User: The target is a bacterial four helix bundle protein.

Target sequence: MYRFALEIIRFIDELPKGKTTETIDNQPLRSSTSIGANIVEANSVSSKKGFINFFNYALKSANETKFWLGLLRDSGKADKDGSNNLLRETTEIANILASSILTLKGKK

Starting binder: MSEKERRKKEYAGIGGFIALRVLKKLYKKDEKLGEQFLDVPVKYRGNLDKQYEVIEKLIKDDKGFSEEEKEEILDQLKIAIDLMKKALQ

Modelled complex:
């Protein structure tokens, strides 16, 4: 989602400058953009197993994004409502990726 | 990494996100439709034009979505395909 990536950029840009924030603030951006990049990379592989592996990498990136967003929220460094909105969307993405992996493996 | 390569990865990321948003919408409407959509890139890996052609027919043949919803889905898929193509150039 193009809008999702823009929302994360704006969320990071609104973070107060500080020692901890400077260290962490790029991590949700990196992990969230990795989600989409891994989905596109799945189109470059020669096998279904390789395709599934890139979906697994996307799921890991989604879970990492949840971790970083939760940390920023719970540390008090970021707006709580903005963090919760992004966490909700990231959780939906992770759920779809997990369901997709099960479908691709034939587990329904 | 060059600035051009970084932009290509950003375009790929956005294209992938749009595809996931479409997949979510399909799964919420009809789990079977979501599974059929997901099968297309597996079968036609590396051929984005063919993927779009097959998915377009799948969406147009669906009886559950309104014509407005179908148009929105197909417009989003065109954007995703174009972004993925830019990433592969």

Model: All the structures here are computed, and each effect reflects how a model scores the interface rather than any measurement.

User: What does P to H at position 41 of the binder do?

Model: Predicted affinity is about the same. In the binder's second helix, histidine rests against the target's F51 just as proline does, so either ring seems acceptable there. The starting design remains the reference.

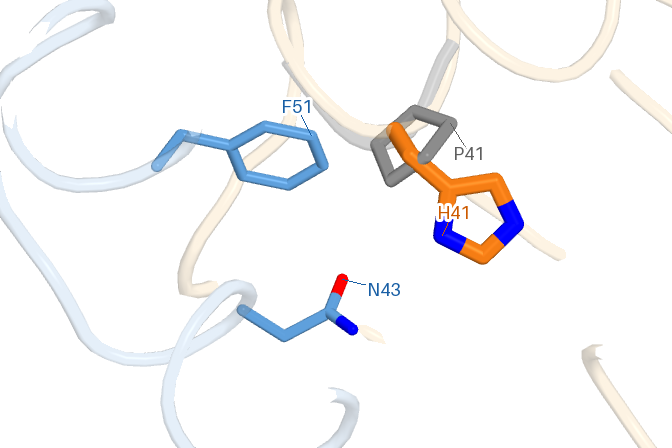
P to H at position 41 near the target's N43 and F51, with the old side chain gray, the new one orange and target residues blue. Dashes in these pictures mark polar contacts in a single prediction; the discussion ignores those that don't recur across predictions.

User: And L to K at position 23?

Model: This mutant is a poorer predicted binder. L23, in the first helix, lies against the target's I96, whereas the lysine version cannot be placed on the target with confidence. A charged side chain is probably a poor partner for that hydrophobic surface.

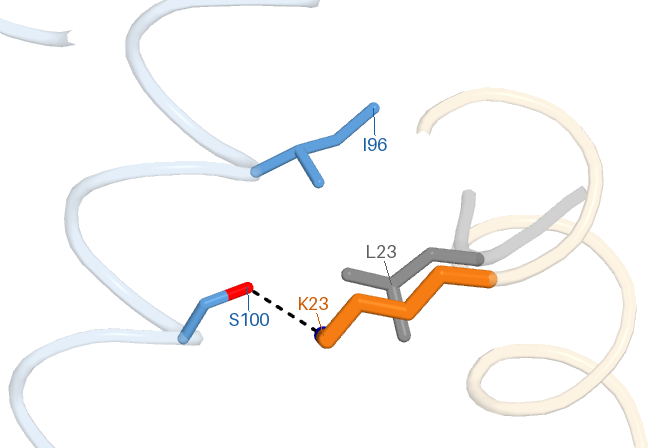
L to K at position 23, with the target's I96 and S100.

User: What about R to K at position 45?

Model: Predicted affinity falls. From the loop after the binder's second helix, R45 hydrogen bonds to the target backbone at V45 and S46 and touches S47 and F51. Lysine gives no reliable model of the complex. It keeps the positive charge, so arginine's reach or its flat guanidinium group may be what matters.

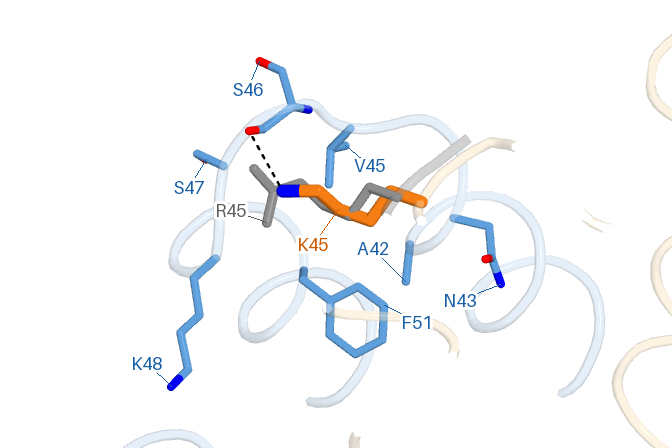
R to K at position 45, with the target's V45, S46, S47 and F51.

User: How does G to Y at position 16 fare?

Model: It is far inferior by the score. G16, in the first helix, only grazes the target's G36, I39 and V40, and with tyrosine the binding arrangement becomes uncertain. Glycine likely lets the helices approach closely, leaving no room for a ring.

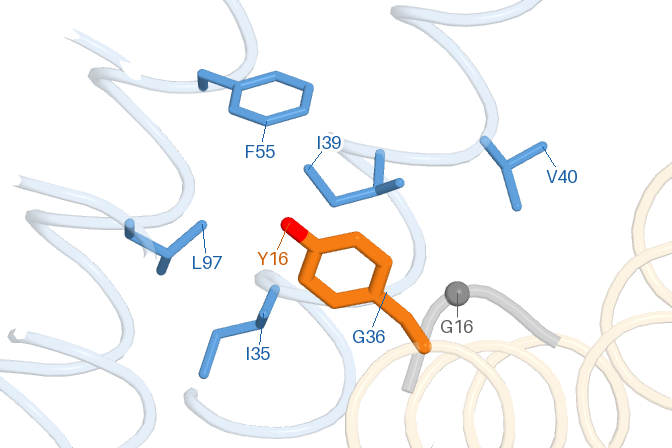
G to Y at position 16, with the target's G36, I39 and V40.

User: What happens with V to W at position 42?

Model: Predicted affinity rises, and this mutant becomes the reference. Valine, in the second helix, contacts the target's K48 and F51, and tryptophan keeps both while adding S47. Its broad ring plausibly covers more of the phenylalanine and the lysine's hydrocarbon stem. Elsewhere, the binder's L20 reaches the target's I93, and its K24 and K28 gain salt bridges to E89 and E92. The binder's F17 loses the target's S32, and R45 loses its hold on the target's V45.

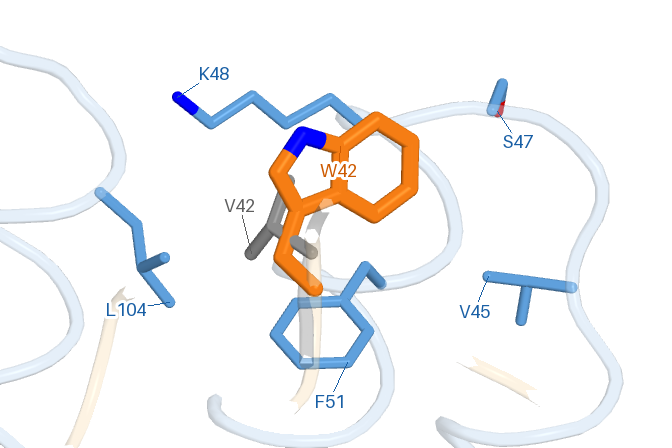
V to W at position 42, with the target's S47, K48 and F51.

User: What does A to S at position 12 do?

Model: The score hardly moves, so W42 alone is carried forward. Both side chains sit in the first helix against the target's A37 and V40. Serine is nearly as small as alanine, which may be why its hydroxyl is tolerated.

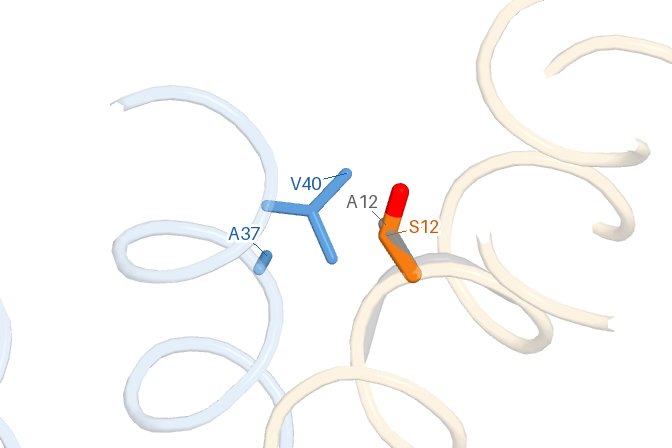
A to S at position 12, with the target's A37 and V40.

User: What about G to R at position 13 together with F to L at position 17?

Model: The pair makes a much poorer predicted binder. In the first helix, G13 lightly brushes the target's T33, G36 and A37, while arginine leans on T33 and hydrogen bonds to it. Leucine keeps F17's contacts with the target's F4 and I35 and adds M1, but loses I93, as does the binder's L20. Crowding at 13 and thinner hydrophobic packing at 17 could both contribute.

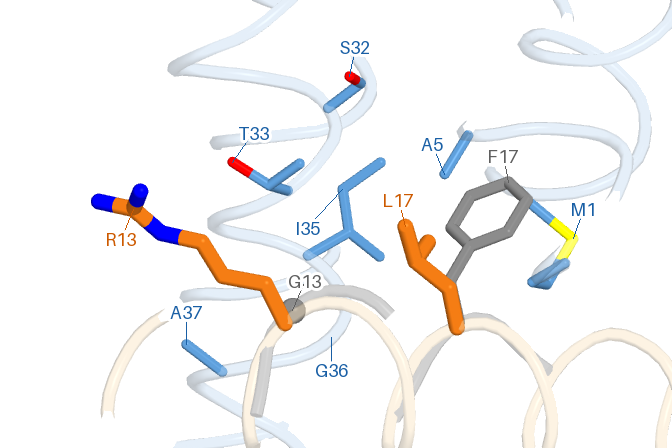
G to R at position 13 and F to L at position 17, with the target's M1, T33, I35, G36 and A37.

User: And L to E at position 88?

Model: Predicted affinity drops. L88, in the fourth helix, covers the target's V40, but glutamate finds no lasting partner. The binder's G46 also loses a backbone hydrogen bond to the target's N43. A carboxylate is presumably ill suited to shielding a valine.

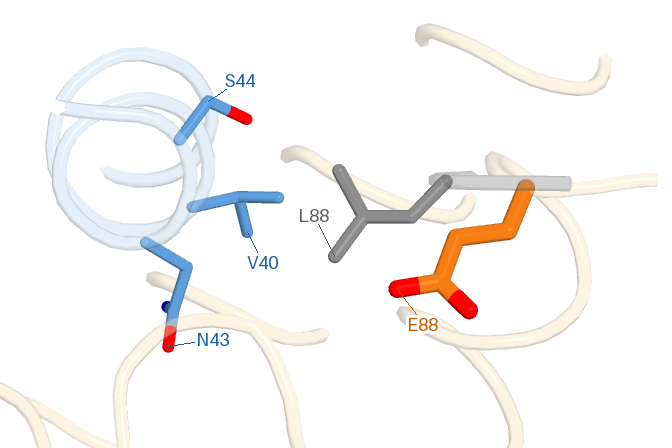
L to E at position 88, with the target's V40, N43 and S44.

User: How does R to Y at position 45 compare?

Model: By the score, it is far inferior. In the current reference, R45 lies against the target's N43, while tyrosine meets S44, V45 and S46 instead. Farther away, the binder's L20, K24 and Y27 lose contacts with the target's I93, E89 and I96, respectively. This suggests that a change in the loop can unsettle the first helix.

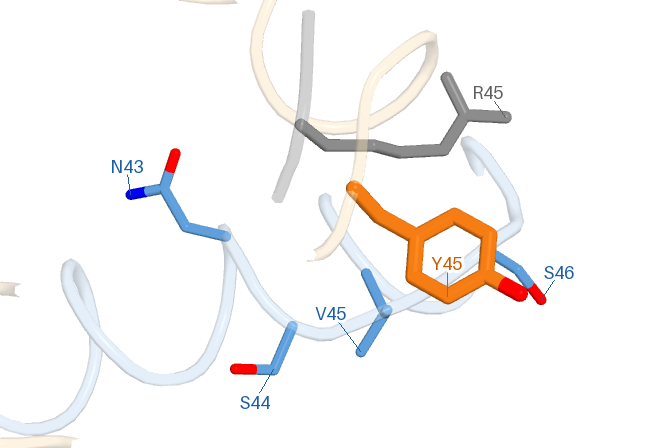
R to Y at position 45, with the target's N43, S44, V45 and S46.

User: What comes of G to V at position 13 with L to W at position 20?

Model: Predicted affinity falls sharply, and the model cannot settle on a complex. In the reference, G13 sits close to the target's T33, G36 and A37, and L20 nestles among I39, I93 and L97. Both mutations add bulk to the first helix where space looks limited, though their effects cannot be separated.

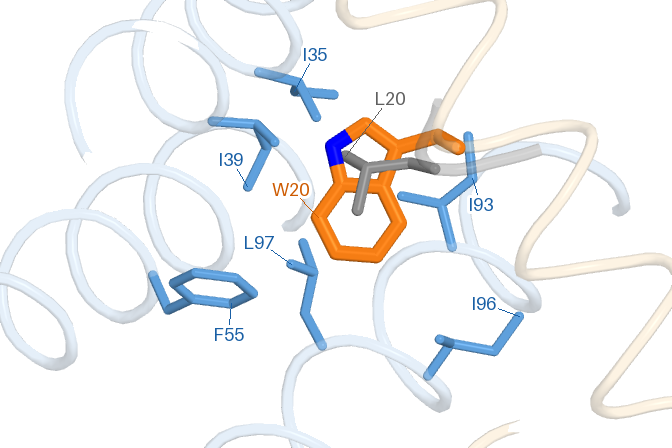
L to W at position 20, with the target's I39, I93 and L97.

User: And G to R at position 13 by itself?

Model: It is a poorer predicted binder. Arginine presses against the target's T33, which glycine only skims, but the binder's A12 loses the target's A37, and G46 loses a backbone hydrogen bond to N43. The long side chain may hold the helices apart. The decline is smaller than with L17 included, suggesting that replacing F17 carries its own cost in that pair.

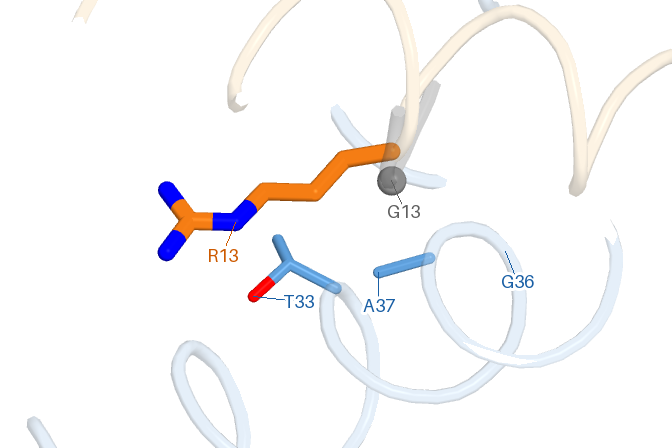
G to R at position 13, with the target's T33, G36 and A37.

User: What about L to Y at position 20 with L to F at position 23?

Model: This mutant is much inferior by the score and has no dependable placement on the target. The two leucines normally cover the target's I39, I93, L97 and I96. Rigid aromatic rings may fit that surface less well, but neither mutation can be blamed individually.

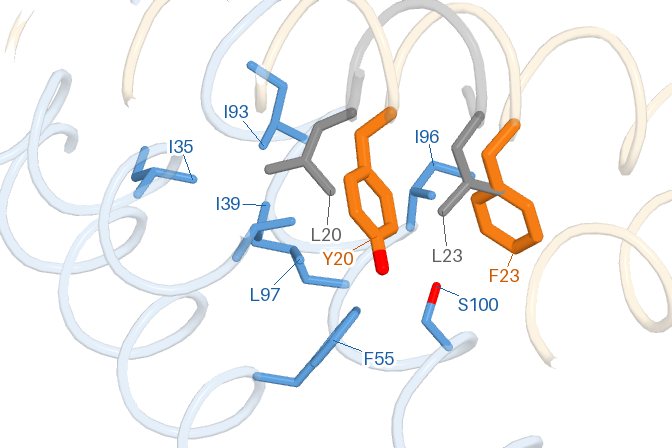
L to Y at position 20 and L to F at position 23, with the target's I39, I93, I96 and L97.

User: What does E to N at position 35 do?

Model: Predicted affinity is essentially unchanged, and the reference stands. E35, in the second helix, rests on the target's T103, which the shorter asparagine scarcely reaches. Neither that contact nor the negative charge appears to contribute much.

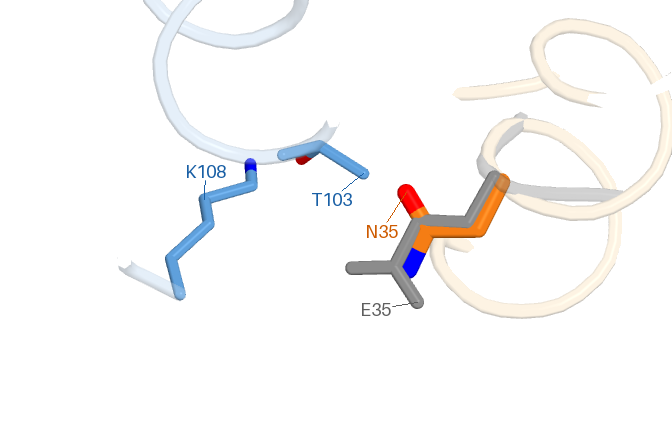
E to N at position 35, with the target's T103 and K108.

User: How about E to I at position 10 with I to K at position 18?

Model: The result is a much better predicted binder and the new reference, with both mutations joining W42. Both lie in the first helix. Position 10 has no consistent target contact before or after, and lysine keeps I18's contact with the target's M1 while giving up Y2. The contacts do not explain the gain, and neither mutation is tested alone.

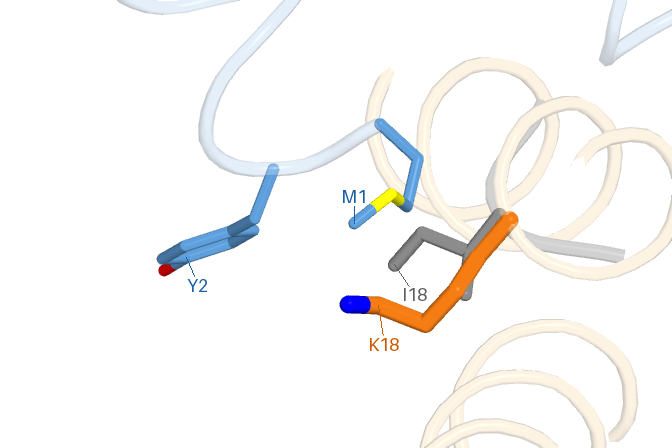
I to K at position 18, with the target's M1 and Y2.

User: What happens with R to S at position 45?

Model: Predicted affinity drops steeply. Where arginine lies against the target's N43, serine hydrogen bonds to the backbone of N43 and V45 and touches S46. Yet the binder's K18, L20 and K24 lose contacts with the target's M1, I93 and E89. With lysine and tyrosine also scoring below it, arginine seems to help seat the binder in a way that local hydrogen bonds cannot replace.

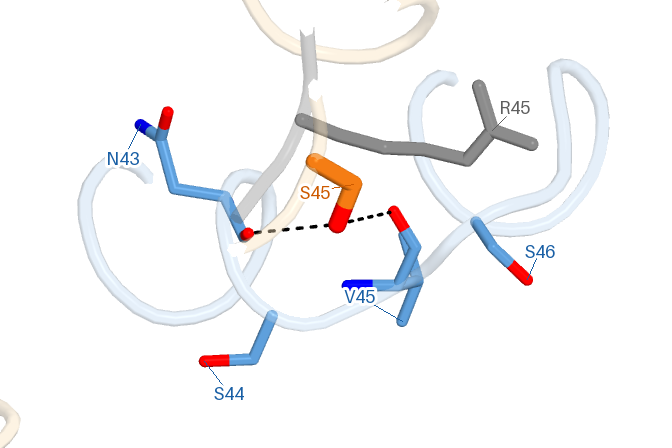
R to S at position 45, with the target's N43, V45 and S46.

User: And F to Y at position 17 with L to Y at position 23?

Model: Together they are far inferior by the score. Y17 retains the target's F4, I35 and I93, adds M1 and hydrogen bonds to E89. Y23 retains the target's I96 and hydrogen bonds to S100. However, the binder's K18 loses the target's M1, and Y27 gives up I96 and trades its hydrogen bond to T103 for one to K108. Displacing Y27 or partly burying the hydroxyls may outweigh the new bonds, but each mutation's share is unknown.

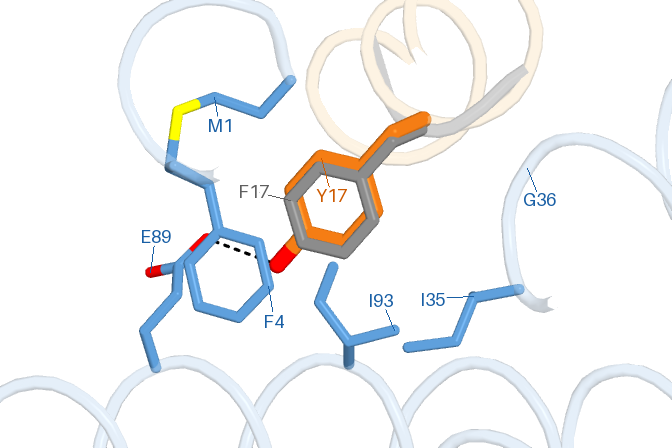
F to Y at position 17, with the target's M1, F4, I35, E89 and I93.

User: What does R to N at position 21 do?

Model: It is a comparable predicted binder, so the reference keeps arginine. R21, in the first helix, forms a salt bridge with the target's E89, whereas asparagine just brushes M1. The binder's K24 loses its bridge to E89 too, so these charge pairs seem dispensable, perhaps because water competes for them.

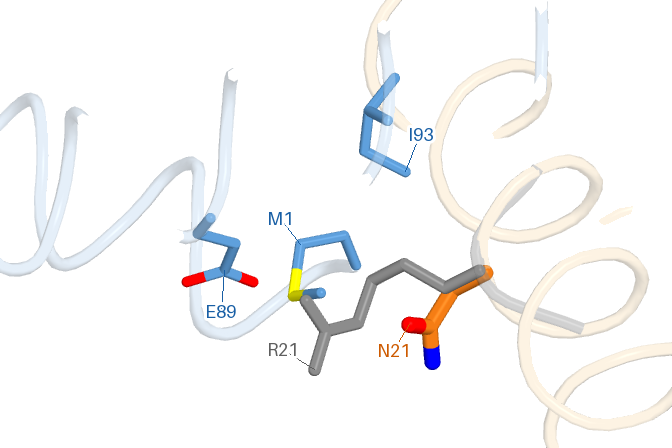
R to N at position 21, with the target's M1 and E89.

User: What about G to Y at position 16 with L to M at position 88?

Model: Predicted affinity falls a long way, and no trustworthy complex emerges. In the reference, G16 skims the target's G36, I39 and V40, and L88 covers V40. Y16 alone has a similar effect on the starting design, so it is the likely cause, leaving methionine's effect unknown.

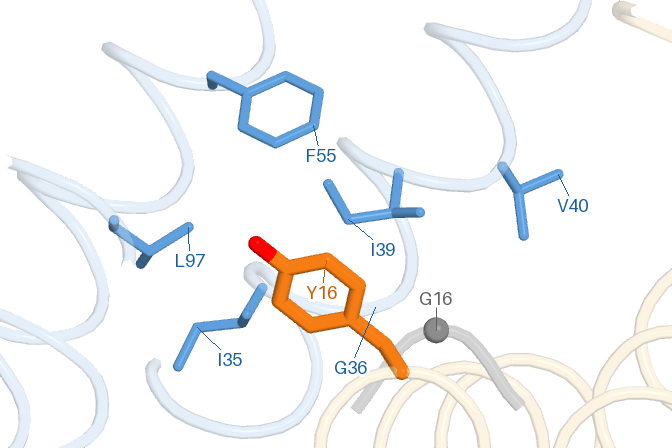
G to Y at position 16, with the target's G36, I39 and V40.

User: How does P to A at position 41 fare?

Model: It is superior by the score and becomes the reference. Alanine makes only faint contact with the target's F51, against which proline rests, and the binder's L38 loses the target's L104, so the contacts do not account for the improvement. Alanine may suit the second helix better, although histidine also removes the proline and brings no gain in the starting design.

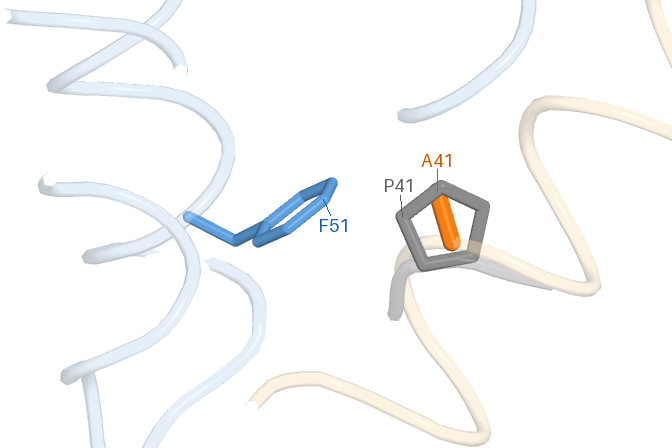
P to A at position 41, with the target's F51.

User: Which design is best overall?

Model: The current reference, a far better predicted binder than the start. It carries E to I at position 10, I to K at position 18, P to A at position 41 and V to W at position 42.

Final binder: MSEKERRKKIYAGIGGFKALRVLKKLYKKDEKLGEQFLDVAWKYRGNLDKQYEVIEKLIKDDKGFSEEEKEEILDQLKIAIDLMKKALQ

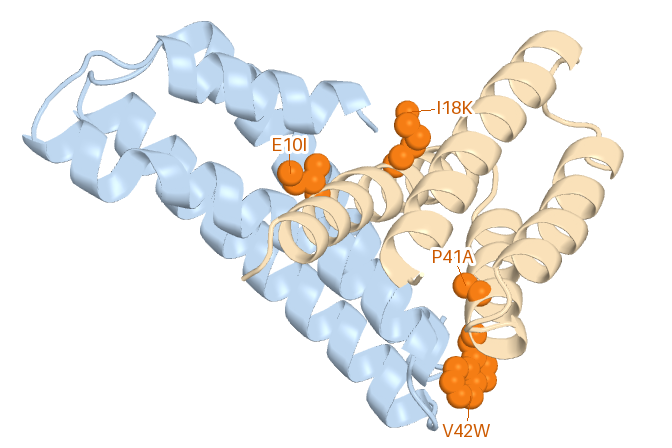
The whole final complex, with the target pale blue, the binder pale orange and side chains that differ from the start as orange spheres.

User: What does this target want from a binder?

Model: The predictions favor a hydrophobic first helix that approaches the target closely. The binder's F17, L20 and L23 cover the target's F4, I35, I39, I93, I96 and L97, with Y27 hydrogen bonding to T103 alongside. Glycine is favored at binder positions 13 and 16, near the target's G36, and either alanine or serine serves at 12.

Beside the target's F51, the predictions favor a large aromatic at binder position 42 and alanine at 41. They prefer arginine at 45, next to G46, whose backbone bonds to the target's N43, and hydrophobic leucine at 88 over the target's V40. I10 and K18 are favored as a pair, for unclear reasons, while the charges at binder positions 21 and 35 appear optional.

The changes to avoid, by these predictions, are bulk at 13 or 16, lysine at 23, glutamate at 88 and replacement of R45. Larger aromatics at 17, 20 and 23 also score poorly, though they appear only in paired mutations. Extra hydrogen bonds alone are no guarantee of higher predicted affinity.